The target is the bacterial hydrogenase assembly chaperone HypC/HupF.

Target sequence: MCIAVPMKIVELNYPMAICEAKGVRREVNLMLLDESNVKVGDYVVVHVGTAIEVIREEEAKKIWELYEEIEALLEEG

Starting antibody Fv, with the heavy (HC) and light (LC) chains each numbered sequentially: VH: QVQLVQSGAEVKKPGSSVKVSCKASGGTFSYSSFHWVRQAPGQGLEWIGRIAADPDYVNYNQKFKGRATITADKSTSTAYMELSSLRSEDTAVYYCARSSEPGDVILDYWGQGTLVTVSS VL: QIQLTQSPSSLSASVGDRVTITCSASSSVSSIYWYQQKPGKAPKAWIYYTSNLASGVPSRFSGSGSGTDYTLTISSLQPEDFATYYCQQISITTDTFGGGTKVEIK

A model of the two together, with the target as the first chain:
């Protein structure tokens, strides 16, 4: 099951980046995003190894909070 | 579980080229970079380069600039490394390697190695 | 363009000894990966992201460090720990392996 997750760009050599979330680093393809719209420190939504959208840090935090909430409910359930 | 199966050992003359293949099974070809690493007899590991599966992003160790060519064929799940203008010091075991998780950077899976011997 | 220097290049130690291997980067890196290699075998991922042990790695192994200076420590050396250990850093453009540290059991 592939889901889209927010990650932070920590290294960048367009069209590729190393992104980080929750202590895990991944190589991420940025080809769907304009080079002018991405920089180290930006947050992106990653789906199947590809970044599909640049988002704000607050949006990234909310998405992770939602995923953690869903995971907790599934464990109860 | 990812398996990496490499082509067989080769004996080459100085000045020729060799192309080593690495076929991946049991995972998705597109999610992780393939790395090529060699090891000369009695020596350490030496990174040659890597190819990201999409969009064909390739990086090389500067030492191999102009001699190494790394390619991939998604339809056969196979990565290739070609080394030209071979010299005796290119005698080594050539490994392909990749991660177990999509996009992960640690090299969890290694091929069995391909011995390339360059002699006159 | 980051270079990794491992120290020592080789060492001999007795079973039960504490062993420390260092890996120094020419410029700051975010993390280091460690590999164990036994003669005639491909390397095995050993420690990832500086301090996380790979599956099946005994707890006597640990990793630490930040910036330019990283270590792998074996708290009580065992005969099966005879191997060469390599550090690695990975960047979006290039990867680098250290020169290796050969651990020999007396």
């Amino acid at each position: 099951m592939c889901i889209a997750v927010p990650m932070k760009i920590v290294e960048l050599n367009y069209p590729m980046a190393i992104c980080e979330a929750k202590g895990v680093r991944r190589e991420v393809n940025l080809m769907l995003l304009d080079e002018s719209n991405v920089k180290v420190g930006d947050y992106v939504v990653v789906h199947v190894g590809t970044a599909i959208e640049v988002i704000r840090e607050e949006e990234a935090k909310k998405i992770w909070e939602l995923y953690e909430e869903i995971e907790a409910l599934l464990e109860e359930g | 579980q990812v398996q990496l199966v490499q082509s067989g050992a080769e004996v080459k003359k100085p000045g020729s080229s060799v192309k080593v293949s690495c076929k991946a099974s049991g995972g998705t070809f597109s999610y992780s970079s393939f790395h090529w690493v060699r090891q000369a007899p009695g020596q350490g590991l030496e990174w040659i380069g890597r190819i990201a599966a999409d969009p064909d992003y390739v990086n090389y160790n500067q030492k191999f600039k102009g001699r190494a060519t790394i390619t991939a064929d998604k339809s056969t799940s196979t990565a290739y490394m070609e080394l030209s203008s071979l010299r005796s010091e290119d005698t080594a075991v050539y490994y392909c390697a990749r991660s177990s998780e999509p996009g992960d950077v640690i090299l969890d899976y290694w091929g069995q190695g391909t011995l390339v011997t360059v002699s006159s | 363009q980051i270079q990794l220097t491992q120290s020592p290049s080789s060492l001999s130690a007795s079973v039960g000894d504490r062993v420390t291997i260092t890996c120094s980067a020419s410029s700051s890196v975010s993390s280091i990966y460690w590999y164990q290699q036994k003669p005639g075998k491909a390397p095995k991922a050993w420690i990832y992201y500086t301090s996380n042990l790979a599956s099946g790695v005994p707890s006597r192994f640990s990793g630490s460090g930040s910036g330019t200076d990283y270590t792998l420590t074996i708290s009580s050396l065992q005969p099966e720990d005879f191997a060469t250990y390599y550090c690695q850093q990975i960047s979006i453009t290039t990867d680098t392996f250290g020169g290796g540290t050969k651990v020999e059991i007396k």

All structures and effects here come from a prediction model and its rating of the interface, not from measurement.

The first mutant is HC Ala52→Met, at a CDR-H2 position where alanine just grazes the target's Met16. As a result of this mutation, predicted affinity decreases. The model cannot place the mutant with confidence, so there are no new contacts to inspect, but the long methionine may need more room than this spot offers. The starting design remains the template, the best design so far and the base for the next mutant.

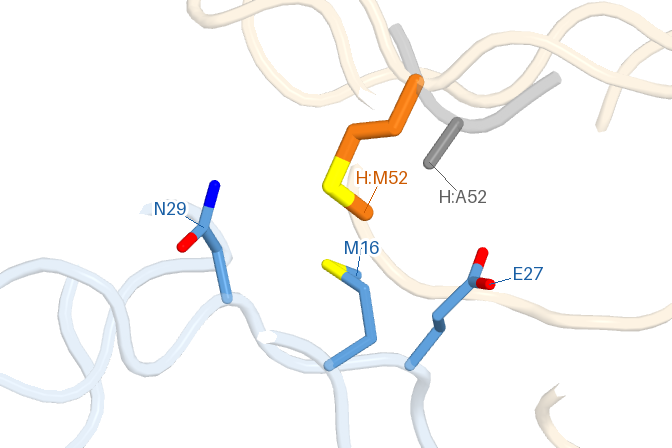
HC Ala52→Met, with the old side chain in gray, the new one in orange, and target Met16, Glu27 and Asn29 in blue. Here and below, any dashes link polar atoms that lie close in one sampled model; the text goes by what most predictions agree on, which may be fewer bonds.

LC Thr93→Asp changes a CDR-L3 residue that rests against target Asn13. Once it is made, the binder is expected to grip about as tightly as the template does. The aspartate hydrogen-bonds to Asn13 and HC Tyr57 picks up target Pro15, while HC Pro102 loses a backbone hydrogen bond to target Arg26. The gains and the loss may simply cancel, and the threonine stays.

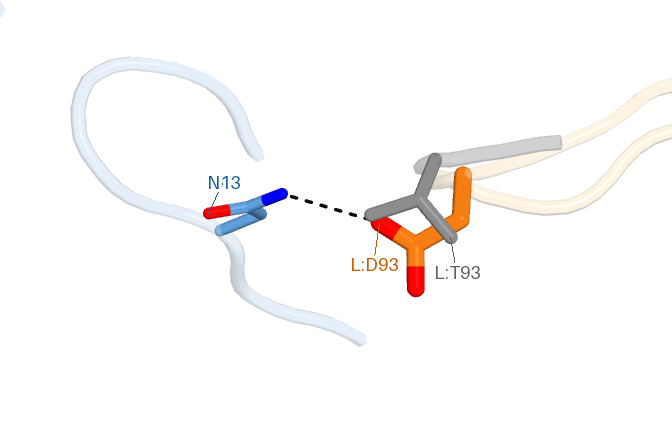
LC Thr93→Asp beside target Asn13.

In CDR-H2, HC Pro55→Asn replaces a ring that lies against the target's Pro15, Met16 and Met31. Compared with the template, the computed outcome is strongly negative for binding. No reliable pose emerges, and the mutation is dropped. Those target residues form a nonpolar patch, which probably offers a polar amide little in return for the water it must shed.

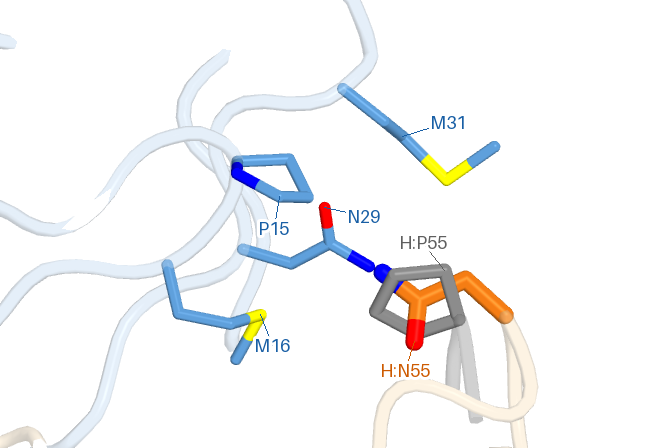
HC Pro55→Asn with target Pro15, Met16, Asn29 and Met31.

The next mutant combines HC Ser33→Lys/HC Tyr57→Trp/HC Val105→Asp/LC Ser91→Lys. In the template, HC Ser33 (CDR-H1) hydrogen-bonds to target Glu27, while HC Tyr57 (CDR-H2) hydrogen-bonds to target Asn13 and leans on both it and Met16. HC Val105 (CDR-H3) brushes target Arg25 and Glu27, and LC Ser91 (CDR-L3) brushes target Glu11 and Ile18.

As a result of these mutations, predicted affinity falls sharply. The model finds no convincing way to dock the mutant, and none of the changes is kept. Added bulk or a new negative charge near target Glu27 could be responsible, but the effects cannot be separated.

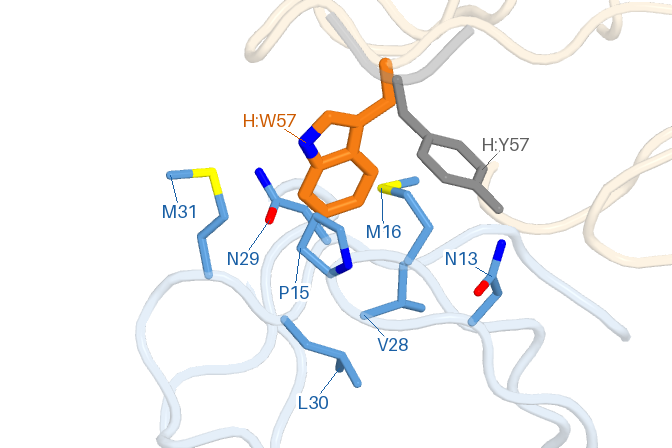
HC Tyr57→Trp, overlaid on the template's pose, with target Asn13, Pro15, Met16 and Val28 through Met31.

LC Ile92→Tyr alters a well-connected CDR-L3 residue, which makes a backbone hydrogen bond to target Glu11 and nestles among Glu11, Asn13, Met16, Ala17 and Ile18. With tyrosine in place, the binder is predicted to hold on far more loosely than the template. Its pose is uncertain, but a plausible reading is that a site shaped around isoleucine cannot take a large aromatic ring. Isoleucine stays.

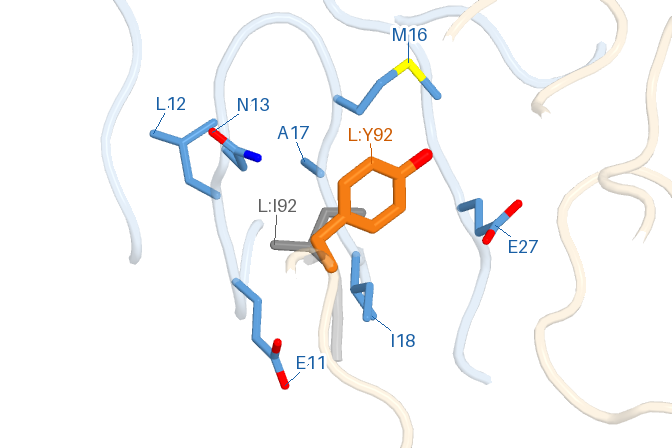
LC Ile92→Tyr among target residues including Glu11, Asn13, Met16, Ala17 and Ile18.

HC Pro55→Ala returns to the proline that covers target Pro15, Met16 and Met31. Against the template, the computed outcome is positive for binding, and this mutant becomes the new template. Alanine keeps contact with the methionines and lets go of Pro15. Less contact does not explain a gain, but alanine may relieve proline's constraint on the loop while remaining nonpolar, unlike asparagine.

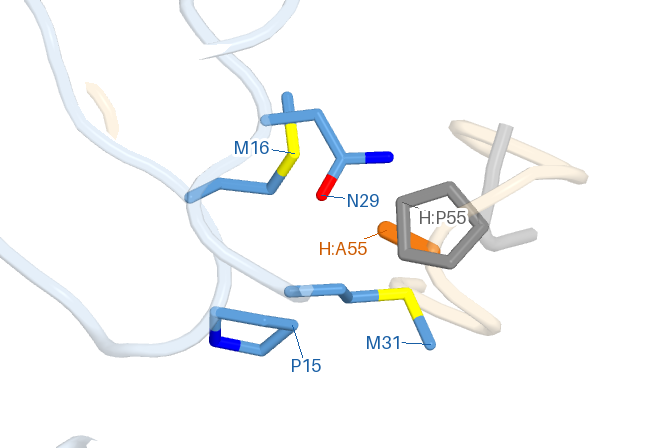
HC Pro55→Ala with target Pro15, Met16, Asn29 and Met31.

LC Ser31→Asn changes a CDR-L1 serine that has no consistent contact with the target. Predicted affinity holds after the swap, so the template is unchanged. The asparagine just reaches target Arg25, and elsewhere the salt bridge from HC Asp104 to target Arg26 disappears. That bridge may therefore be dispensable.

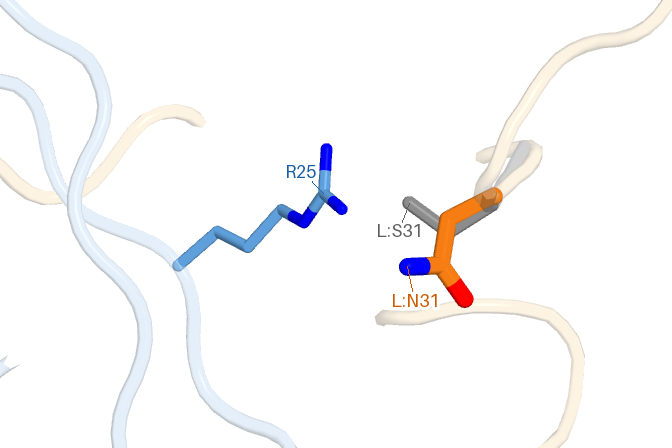
LC Ser31→Asn beside target Arg25.

HC Phe34→Tyr adds a hydroxyl to a CDR-H1 residue that does not steadily engage the target. Once it is made, the modelled grip is about as tight as the template's. Tyrosine finds no lasting partner on the target either, which likely explains the indifference. Phenylalanine is retained.

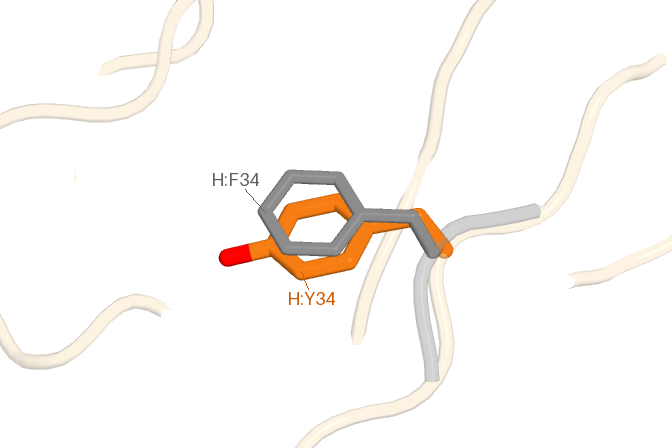
HC Phe34→Tyr, with no target residue close enough to draw.

HC Asp54→Ala/HC Tyr57→Ala/HC Ser99→Pro/HC Ile106→Val changes two loops at once. In CDR-H2, HC Asp54 by now only skims target Asn29 and Met31, while HC Tyr57 still hydrogen-bonds to target Asn13 and presses against it and Met16. The two CDR-H3 residues have no regular contact with the target. Relative to the template, the computed result is positive for binding, and all four mutations are carried forward.

HC Ala54 keeps the same light touch, HC Ala57 settles against target Pro15, and the CDR-H3 pair stays out of contact. Packing shifts elsewhere too: LC Ser30 gains it with target Arg25, and LC Ile92 with target Leu12. It is lost between HC Ala55 and target Met16, LC Tyr49 and target Arg25, and LC Thr93 and target Asn13. A slimmer CDR-H2 may let the antibody seat differently, or the proline may stiffen CDR-H3, but no single mutation can take the credit.

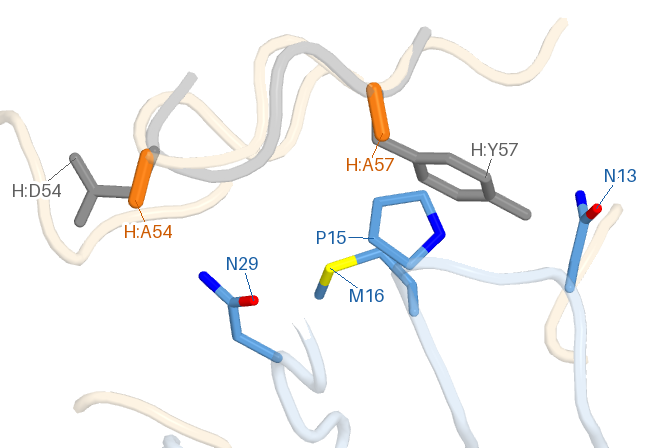
HC Asp54→Ala/HC Tyr57→Ala with target Asn13, Pro15, Met16 and Asn29.

HC Ser32→Tyr puts a large ring at a CDR-H1 position with no stable target contact. As a result, predicted affinity increases, and the tyrosine joins the template. It makes no stable contact either, so the contacts do not explain the gain. It might help support the loop that carries HC Ser33.

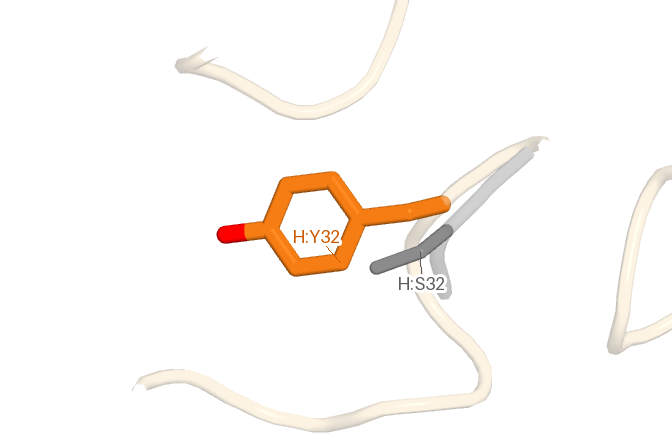
HC Ser32→Tyr, with no target residue near enough to show.

Next door, HC Ser33→Asp replaces the serine that hydrogen-bonds to target Glu27. With this change, the binder is expected to grip much more loosely than the template does. The model gives no trustworthy pose, and serine is kept. Aspartate likely both fails to donate the hydrogen bond and repels the glutamate's negative charge.

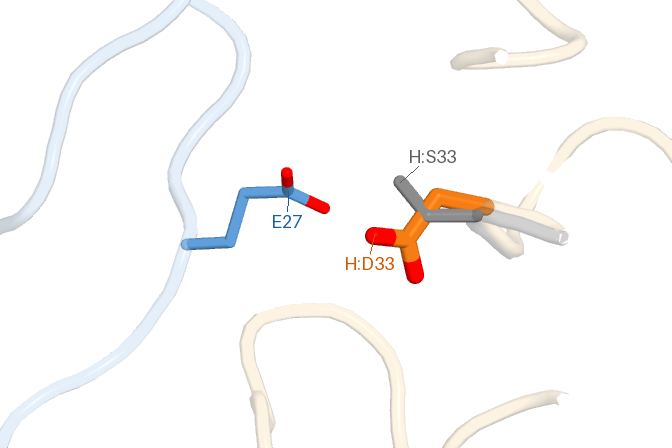
HC Ser33→Asp, overlaid on the template's pose, beside target Glu27.

LC Ser30→Gly removes a CDR-L1 side chain from a residue that hydrogen-bonds to target Arg25 and lies against it. The computed outcome is flat for binding, and the template stands. Glycine retains only a glancing contact with the arginine, which suggests that the serine's interactions are worth little, perhaps because water can replace them.

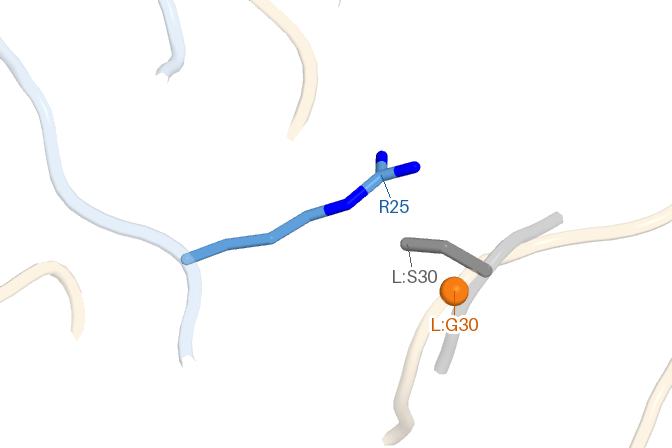
LC Ser30→Gly beside target Arg25.

HC Ala55→Val enlarges the CDR-H2 alanine, which now rests only on target Met31. Following this mutation, predicted affinity holds, so alanine stays. Valine spans target Pro15, Met16 and Met31, as proline once did. Taken together, the variants here suggest that a compact nonpolar residue without proline's constraint matters more than covering the whole patch.

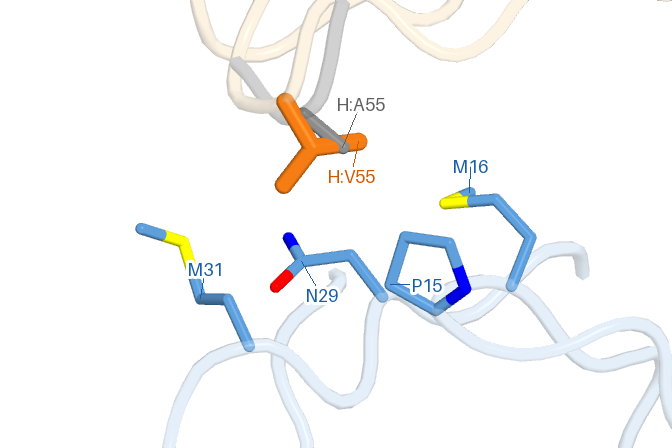
HC Ala55→Val with target Pro15, Met16, Asn29 and Met31.

HC Pro102→Ser swaps out a CDR-H3 proline that sits against target Val48. Once it is made, the predicted grip is looser than the template's, and the mutation is set aside. Serine has no steady hold on the target. The backbone hydrogen bond between HC Gly103 and target Glu27 also goes, as do the HC Asp104 salt bridge to target Arg26 and the packing of LC Ser30 against target Arg25. LC Tyr49 and LC Thr93 regain target Arg25 and Asn13, respectively, without making up the difference. This proline probably holds its neighbors in position.

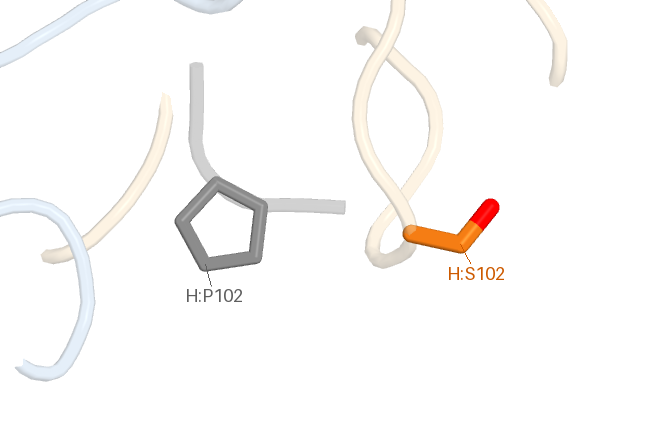
HC Pro102→Ser, with the template overlaid on the mutant's pose and no target residue close enough to draw.

HC Ser33→Ala takes the hydroxyl off the serine that bonds to target Glu27. Against the template, the computed outcome is strongly negative for binding, so serine stays. Alanine loses the hydrogen bond and only faintly contacts the glutamate. Since it adds neither bulk nor charge, the bond itself appears to matter, which also fits the aspartate result and the combined mutant containing lysine here.

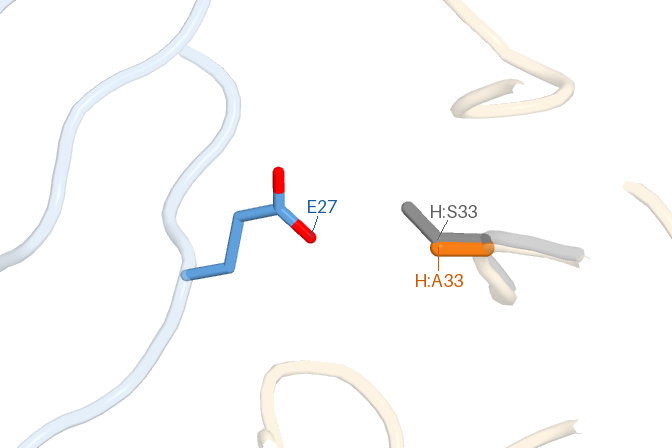
HC Ser33→Ala beside target Glu27.

The best design overall carries HC Ser32→Tyr/HC Asp54→Ala/HC Pro55→Ala/HC Tyr57→Ala/HC Ser99→Pro/HC Ile106→Val, with the LC unchanged. It is predicted to bind far better than the starting design, although confidence in its modelled interface is only moderate.

Final sequence: VH: QVQLVQSGAEVKKPGSSVKVSCKASGGTFSYYSFHWVRQAPGQGLEWIGRIAAAADAVNYNQKFKGRATITADKSTSTAYMELSSLRSEDTAVYYCARPSEPGDVVLDYWGQGTLVTVSS VL: QIQLTQSPSSLSASVGDRVTITCSASSSVSSIYWYQQKPGKAPKAWIYYTSNLASGVPSRFSGSGSGTDYTLTISSLQPEDFATYYCQQISITTDTFGGGTKVEIK

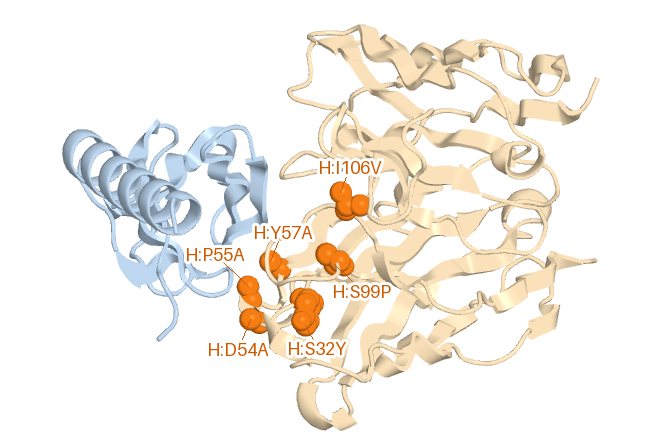
The final complex, with the target in pale blue, the binder in pale orange, and side chains that differ from the start as orange spheres.

So what does this target want? The predictions favor a binder that satisfies target Glu27 with a small hydrogen-bond donor at HC Ser33, alongside a salt bridge from HC Arg50 and a backbone bond from HC Gly103, though those last two are never mutated. They also favor the branched, nonpolar LC Ile92 against the target's Glu11 to Ile18 stretch, and a rigid HC Pro102 by target Val48. Facing the target's Pro15, Met16 and Met31, they prefer compact nonpolar residues: alanine at HC 52 and alanine or valine at HC 55. Alanines at HC 54 and 57 are supported only as a package with HC Pro99 and HC Val106, while HC Tyr32 seems to help indirectly.

LC 30, 31 and 93 and HC 34 tolerate the swaps tried. The changes to avoid, by these predictions, are extra bulk at HC 52 or LC 92, a polar amide at HC 55, loss of the proline at HC 102, and removal of the hydroxyl at HC 33.